The target is lipoprotein signal peptidase from Mediterraneibacter: MKKNKFYPLAGTAVFLLDQWIKDYVEKNLKMGEKRKLAEKLELRRVHNPGICLGVFANKPEKVKKLTEVGTGIVTVTQMLTLLGNNHVLKKAGITLAAAGAWSNLADRYHKEKVVDYIGIKTEKKKLEQVTYNLGDFAIGAGGVLWVLGSMFKKGKEL

The starting binder is a nanobody, numbered sequentially along its chain: QVQLVETGGGLVQAGGSLRLSCAASGRTFNLFLMAWFRQAPGTEREFVALIEYYGDTAYADSVKGRFVISRDNDKNMAYLQMNSLKSEDTAIYYCGAQRYYKYYYDNYEDMIDYWGQGTQVTVSS

The predicted pose of the binder on its target:
């Protein structure tokens, strides 16, 4: 059906947008620089060489392998979900998650670290110090949508 | 939990070279960034150079082309090769390190979690 073709195209667009923003930040901001986008939103240039909170930052091959395996699992899950009889939320969710996963994997192959560029200003210092990218949000939101979509049976909406 | 020790400082004639070393010991897991700063008498500490774990570097404009930062990740060492030294390079040079993934801050100095005690570099005319 035409709709199943739409999911890979949308996923590709998310991947390309995230990669484009990462490339822009790498070329136009100095290391550690910030630029104001809105009252509580900043564009930053931050490198994440590890996984969560820099875990394994000094073990690049382990981080790359873990990211590879995770992206592989999400990609296979995407293929099975798109080929199967599944709710649109499940299809959209896994497509979004796969797009974010591939974007971060591409960074690990080409740069050996993930580029993060979205910062949120807040009074909570630990939260303010964390920086994100669209790929991170795509993985998180995609995961939530995938779980929610798994609660519905195909062909009978709640 | 991380101790930084600078070595290699000393007296050198203008136009000469020195190589500073910074040894990190203790809990050195995830030292993503190592950096050099300097402070001349009567001035604020200023950024000199930094290097990320994977080799990306940045330099202050005043030292670009003359200084080269490098690191040995297996030995937890950072090096600053200072060439074509000038009298205005006279300062106490401090090694700094950031434990893991850089948080955004207003200036390079605020990114540093651990500081060394400094080593004197004196350039005579």
């Amino acid at each position: 059906m035409k709709k199943n073709k739409f999911y890979p195209l949308a996923g590709t667009a998310v991947f390309l947008l995230d990669q484009w923003i990462k490339d822009y930040v790498e070329k136009n901001l100095k290391m550690g620089e910030k630029r104001k986008l809105a009252e509580k939103l900043e564009l930053r240039r931050v490198h994440n060489p590890g996984i969560c909170l820099g875990v394994f930052a000094n073990k690049p091959e382990k981080v790359k392998k873990l990211t590879e395996v995770g992206t592989g699992i999400v990609t296979v899950t995407q293929m099975l979900t798109l080929l199967g009889n599944n709710h649109v939320l499940k299809k959209a969710g896994i497509t979004l998650a796969a797009a974010g996963a591939w974007s971060n994997l591409a960074d690990r192959y080409h740069k050996e670290k993930v580029v993060d560029y979205i910062g949120i200003k807040t009074e909570k210092k630990k939260l303010e110090q964390v920086t994100y990218n669209l790929g991170d949000f795509a993985i998180g939101a995609g995961g939530v949508l995938w779980v929610l979509g798994s609660m519905f049976k195909k062909g009978k909406e709640l | 939990q991380v101790q930084l020790v600078e070595t290699g400082g000393g007296l050198v004639q203008a136009g000469g070279s020195l190589r500073l070393s910074c040894a990190a010991s203790g809990r050195t897991f995830n030292l993503f960034l190592m950096a050099w700063f300097r402070q001349a008498p009567g001035t604020e500490r200023e950024f000199v150079a930094l290097i990320e774990y994977y080799g990306d570097t940045a330099y202050a404009d005043s030292v670009k082309g003359r200084f080269v930062i490098s690191r040995d990740n297996d030995k937890n060492m950072a090096y600053l090769q200072m060439n074509s030294l000038k009298s205005e390079d006279t300062a106490i040079y401090y090694c700094g390190a950031q434990r893991y993934y850089k948080y955004y801050y207003d200036n390079y100095e605020d990114m540093i979690d651990y500081w060394g005690q400094g080593t004197q570099v004196t350039v005579s005319s």

The site on the target spans loop residues Lys30 to Lys34, the stretch from Arg44 to Pro49, and patches around Asn58, Lys113 and Gln129. Every structure and outcome here is a computer prediction, not a measurement. Each step mutates the baseline, the best design so far, which at first has no reliably modelled position on the target.

Problem: In the model, do Tyr53→His in CDR2 and Tyr108→Trp in CDR3 tighten or loosen the complex?

Solution: Neither; the modelled complex is about as stable as before. Both positions stay aromatic, and neither design docks convincingly. The baseline stands.

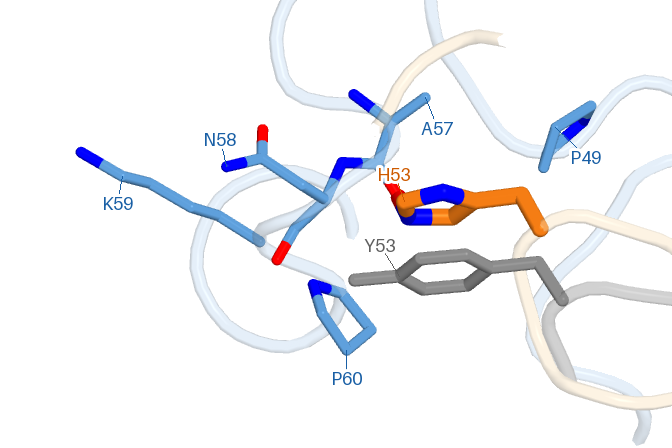
Tyr53→His near target Pro49, Ala57 and Asn58, with the old side chain gray, the new one orange and target residues blue. Here and below, any dashes link polar atoms that lie close in one sampled model; only those that persist from model to model count as bonds in the text.

Problem: How would Phe32→Gln in CDR1 and Tyr103→Glu in CDR3 change engagement with the target?

Solution: They weaken predicted engagement and are dropped. Two rings give way to polar side chains, but with no dependable pose, contacts cannot explain the loss.

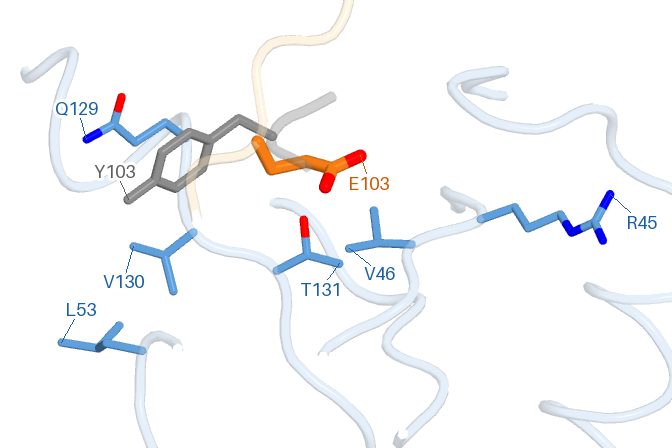
Tyr103→Glu with target Val46, Gln129 and Val130.

Problem: If we make Glu52→Tyr in CDR2, do we lose affinity?

Solution: Yes, predicted affinity falls, so Glu52 stays. A bulky ring replaces a negative charge, though neither design settles well enough to show which property matters.

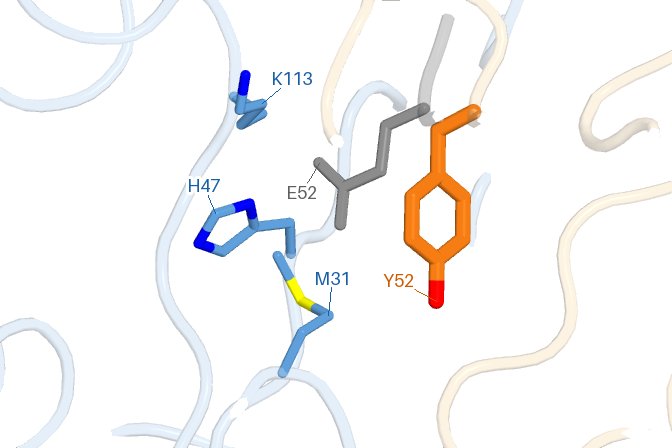
Glu52→Tyr with target Met31, His47 and Lys113.

Problem: Is the design with Phe32→Gly and, in CDR3, Asp106→Glu a stronger binder, a weaker one, or unchanged?

Solution: Essentially unchanged in the prediction. A ring disappears and an acid lengthens, yet the placement stays uncertain. Neither mutation is kept.

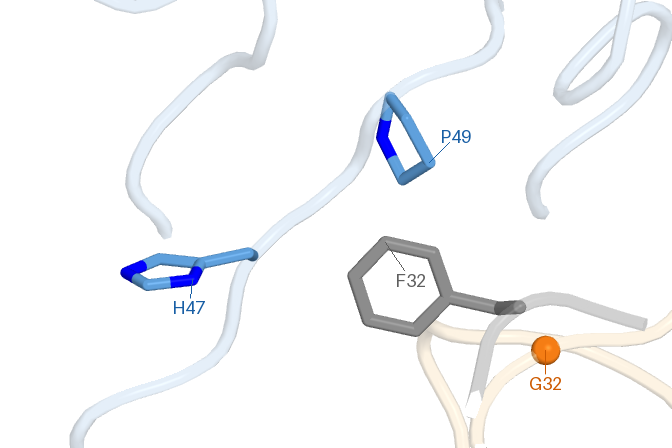
Phe32→Gly with target His47 and Pro49.

Problem: After Glu52→Gly and Tyr53→Asp, does binding go down?

Solution: No, predicted binding stays about level. The negative charge moves one place along CDR2 without producing a clear pose, and the baseline remains.

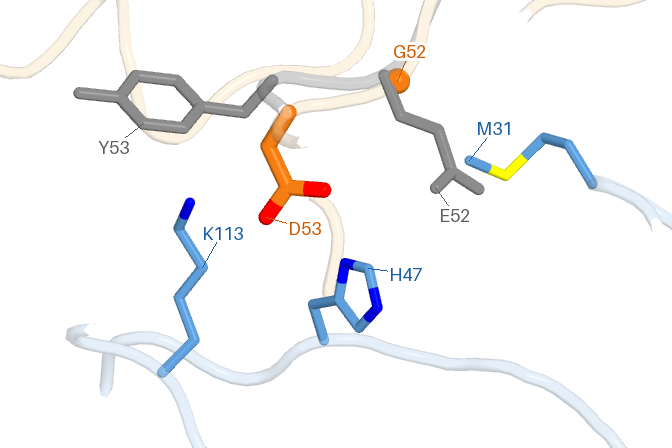
Glu52→Gly and Tyr53→Asp with target Met31, His47 and Lys113, the old binder laid onto the new pose.

Problem: True or false: Asp106→Glu alone strengthens binding.

Solution: True, predicted binding improves, and this becomes the baseline. The nanobody now takes a definite position, with Glu106 forming a salt bridge to target Lys34. Glutamate is one methylene longer than aspartate, which plausibly brings the charge within reach. The same mutation gave no gain alongside Gly32, suggesting that losing Phe32 cancelled the benefit.

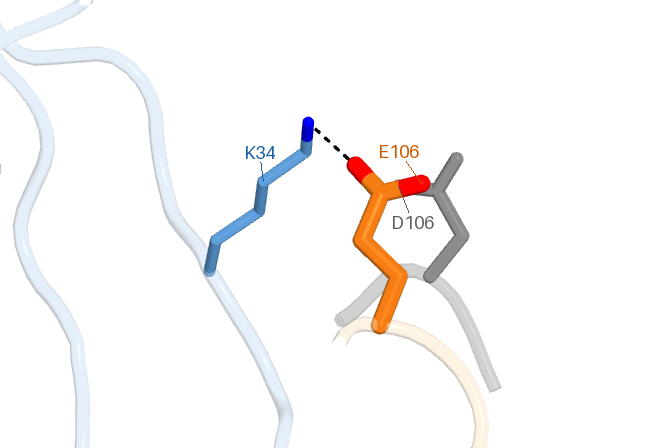
Asp106→Glu with target Lys34.

Problem: Do Phe32→Pro and, in CDR2, Asp56→Phe tighten or loosen the modelled complex?

Solution: They loosen it greatly and are discarded. In the baseline, Phe32 rests against target Pro49, while Asp56 pairs with target Lys113 but lies close to the like charge of target Glu26. The variant has no reliable pose, and this step cannot divide the blame.

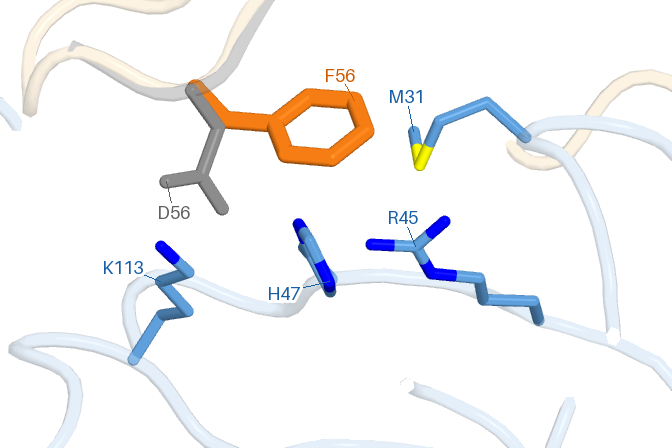
Asp56→Phe with target Met31, Arg45, His47 and Lys113, the variant laid onto the earlier design's pose.

Problem: How would Asp56→Phe with Tyr103→Gly change engagement?

Solution: Predicted engagement weakens, so the baseline holds. The pair removes the acid facing target Lys113 and the ring lying against target Gln129 and Val130. Giving up both may leave too little to hold the nanobody, whose position becomes uncertain.

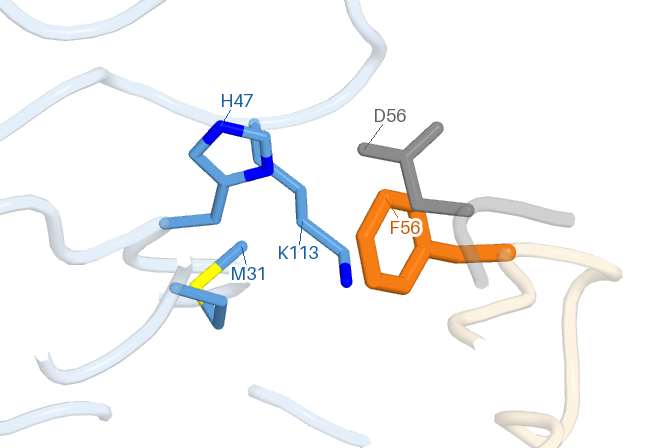
Asp56→Phe with target Met31, His47 and Lys113.

Problem: If we make Tyr54→Trp in CDR2 and Tyr108→Asp, do we lose affinity?

Solution: Yes, predicted affinity falls sharply, and both are rejected. Baseline Tyr54 lies against target Glu112, and Tyr108 covers target Met31 while hydrogen bonding to its backbone. The variant no longer docks clearly. A charged aspartate is probably a poor neighbour for methionine, though the larger Trp54 could also be responsible.

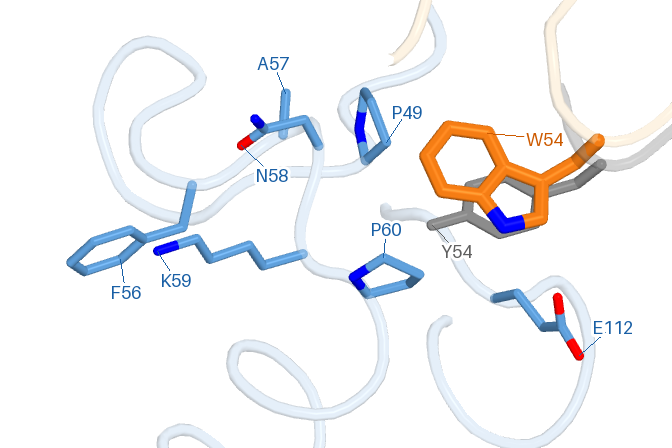
Tyr54→Trp with target Pro49, Asn58, Pro60 and Glu112.

Problem: Does Phe32→Pro by itself belong under stronger binder, weaker binder, or no change?

Solution: Weaker binder, by prediction, so Phe32 stays. The ring's contact with target Pro49 goes, and the defined pose with it. Aromatic rings stack well on proline, and none of the replacements so far offers such a face. A proline in the binder may also distort CDR1.

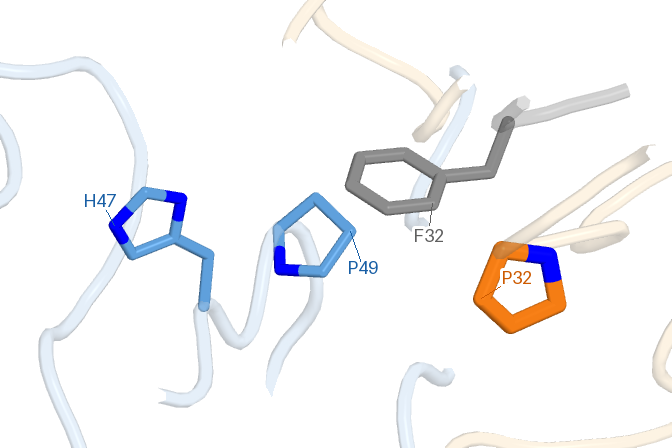
Phe32→Pro with target His47 and Pro49.

Problem: After Tyr101→Pro in CDR3, does binding go down?

Solution: No, it is predicted to stay about level. Tyr101 has no consistent contact in this baseline, whereas Pro101 touches target Pro49. However, binder Tyr100 leaves target Asn48 and Pro49, and binder Lys102 also leaves Asn48. Gain and losses appear to cancel, and Tyr101 is retained.

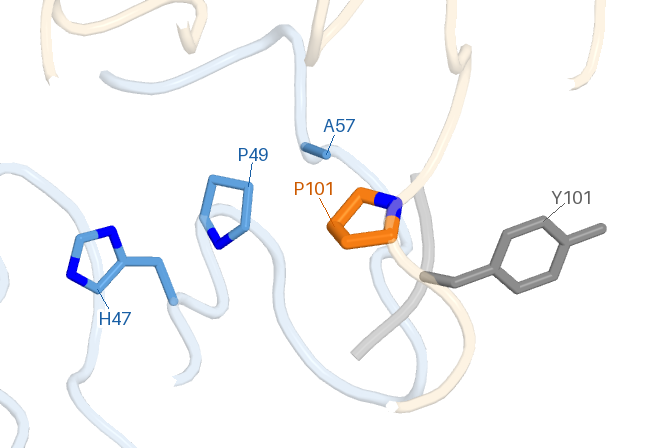
Tyr101→Pro with target His47, Pro49 and Ala57.

Problem: True or false: Glu52→Asn with Tyr54→His strengthens binding.

Solution: False; predicted binding gets much weaker, and the baseline stays. Glu52 sits against target Met31 and His47, hydrogen bonding to the histidine, while Tyr54 meets target Glu112. The variant has no trustworthy pose. Shorter, neutral asparagine may miss His47, but the smaller ring at 54 may contribute too.

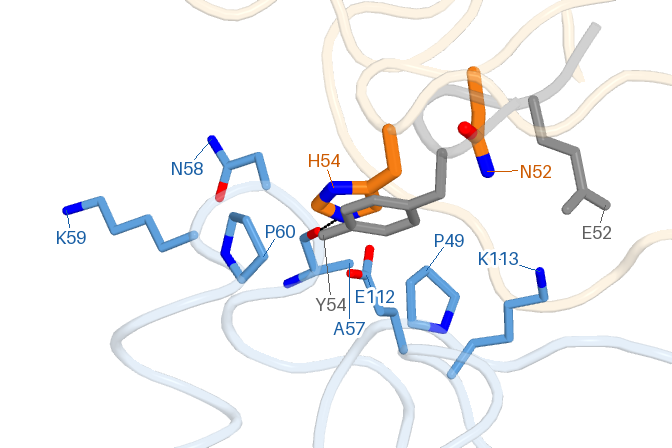
Glu52→Asn and Tyr54→His with target Pro49, Glu112 and Lys113.

Problem: In the model, do Phe32→Tyr and Glu106→Tyr tighten or loosen the complex?

Solution: They loosen it severely, and neither is kept. Tyr106 cannot form the salt bridge to target Lys34, and Tyr32 adds a hydroxyl to the ring that meets target Pro49. The pose dissolves. The missing charge is a likely cause, given the earlier gain from Glu106, but it is not tested separately.

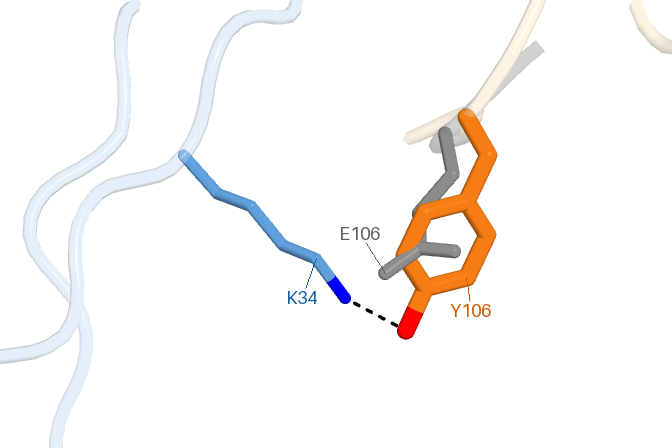
Glu106→Tyr with target Lys34.

Problem: How would Ala58→Gln in CDR2 and Tyr108→Leu change engagement?

Solution: They greatly strengthen predicted engagement, giving a new baseline. Ala58 makes no lasting contact, but the longer Gln58 reaches target Lys30 and Met31 and hydrogen bonds to the Met31 backbone. Leu108 gives up the tyrosine's hydrogen bond while still touching Met31. Binder Leu33 and Met111 also close in on that methionine, although binder Tyr100 leaves target Asn48 and Pro49. The pair seems to build a snugger, largely nonpolar pocket for Met31, and the credit goes to the two jointly.

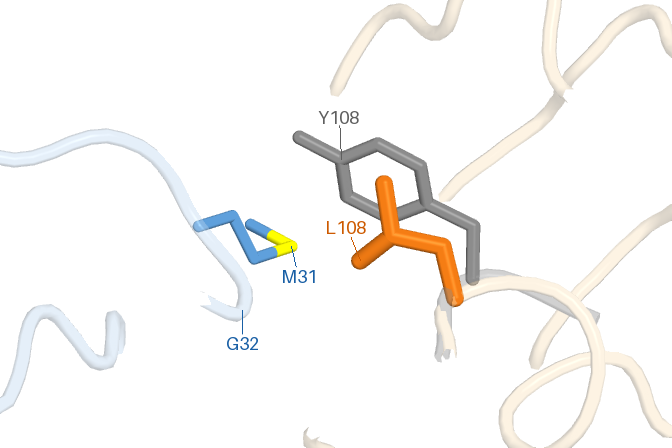
Tyr108→Leu with target Met31 and Gly32.

Problem: If we make Asp56→Phe and Tyr103→Gly on this baseline, do we lose affinity?

Solution: No, we gain predicted affinity, and both are carried forward. Phe56 gives up the salt bridge to target Lys113, escapes the repulsion from target Glu26, and lies against target Met31, Arg45 and His47. Gly103 only grazes target Gln129, where the tyrosine covered Gln129 and Val130. Binder Tyr101 now meets target Asn48 and Pro49, and Glu106 presses against target Lys34, while binder Leu33 and Tyr100 lose target Met31 and Ala57, respectively.

This very pair was unfavourable earlier. Gln58 and Leu108 presumably anchor the nanobody well enough for the exchange to pay off.

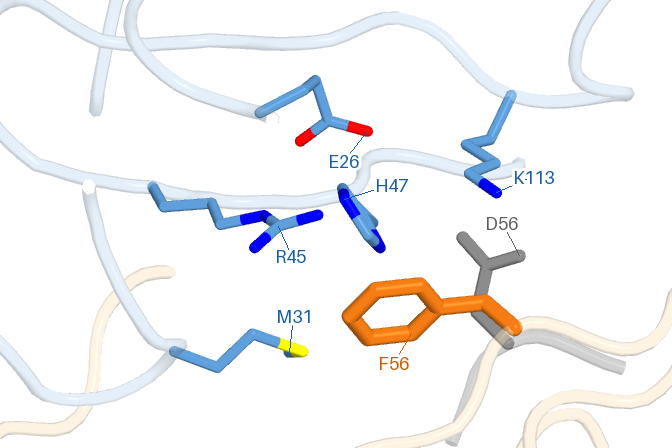
Asp56→Phe with target Glu26, Met31, Arg45, His47 and Lys113.

Problem: Do Phe56→Asp and Gln58→Ala make a stronger binder, a weaker one, or no change?

Solution: A much weaker binder, the model predicts, so both reversions are dropped. Asp56 regains the salt bridge to target Lys113 and hydrogen bonds to target His47, but again sits near target Glu26 and no longer covers Met31 or Arg45. Ala58 still touches target Met31, yet loses the backbone hydrogen bond and the contact with target Lys30. The restored polar contacts apparently cannot repay these combined losses.

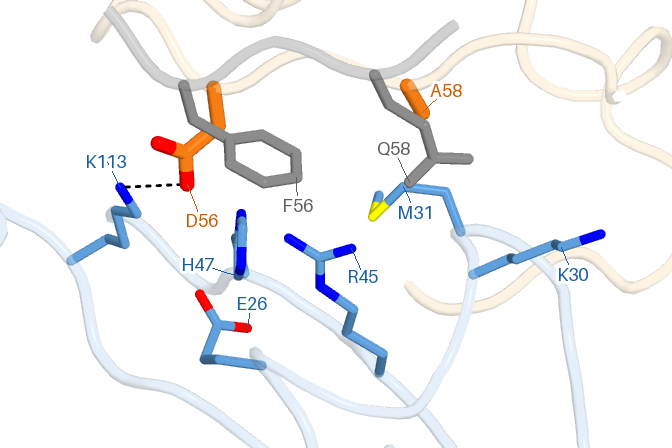
Phe56→Asp and Gln58→Ala with target Glu26, Lys30, Met31, Arg45, His47 and Lys113.

The best design carries Asp56→Phe, Ala58→Gln, Tyr103→Gly, Asp106→Glu and Tyr108→Leu. It is predicted to bind far better than the start, with moderate confidence in its interface.

Its sequence is: QVQLVETGGGLVQAGGSLRLSCAASGRTFNLFLMAWFRQAPGTEREFVALIEYYGFTQYADSVKGRFVISRDNDKNMAYLQMNSLKSEDTAIYYCGAQRYYKGYYENLEDMIDYWGQGTQVTVSS

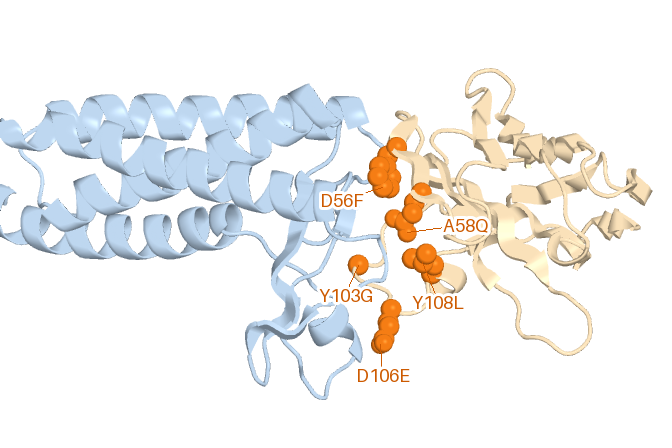
The whole final complex, with the target pale blue, the binder pale orange and side chains that differ from the start as orange spheres.

What does this target want from a binder? The predictions favor enclosing target Met31 with nonpolar side chains, here binder Leu50, Phe56, Leu108 and Met111, while Gln58 hydrogen bonds to its backbone. Around this core they favor acids that reach the target's lysines: Glu106 to Lys34, framework Asp61 to Lys30, and Glu52 to Lys113, with a hydrogen bond to target His47 as well.

Binder rings cover much of the rest. Phe32 and Tyr101 meet target Pro49, and Tyr54 meets target Glu112. Tyr104 lies across target Arg44 and Val46 and hydrogen bonds to the backbone at target Gly32 and Gln129, although it is never varied, so its importance is inferred from contacts alone.

The predictions argue against proline at binder position 32, tyrosine at 52 and the shorter aspartate at 106. Less directly, because these were tested in pairs, they disfavor removing the charge at 106, placing an acid at 108, and returning to Asp56 and Ala58. They favor Phe56 with Gly103 only once Gln58 and Leu108 are present, so mutations that fail on one baseline can deserve another try on a better one.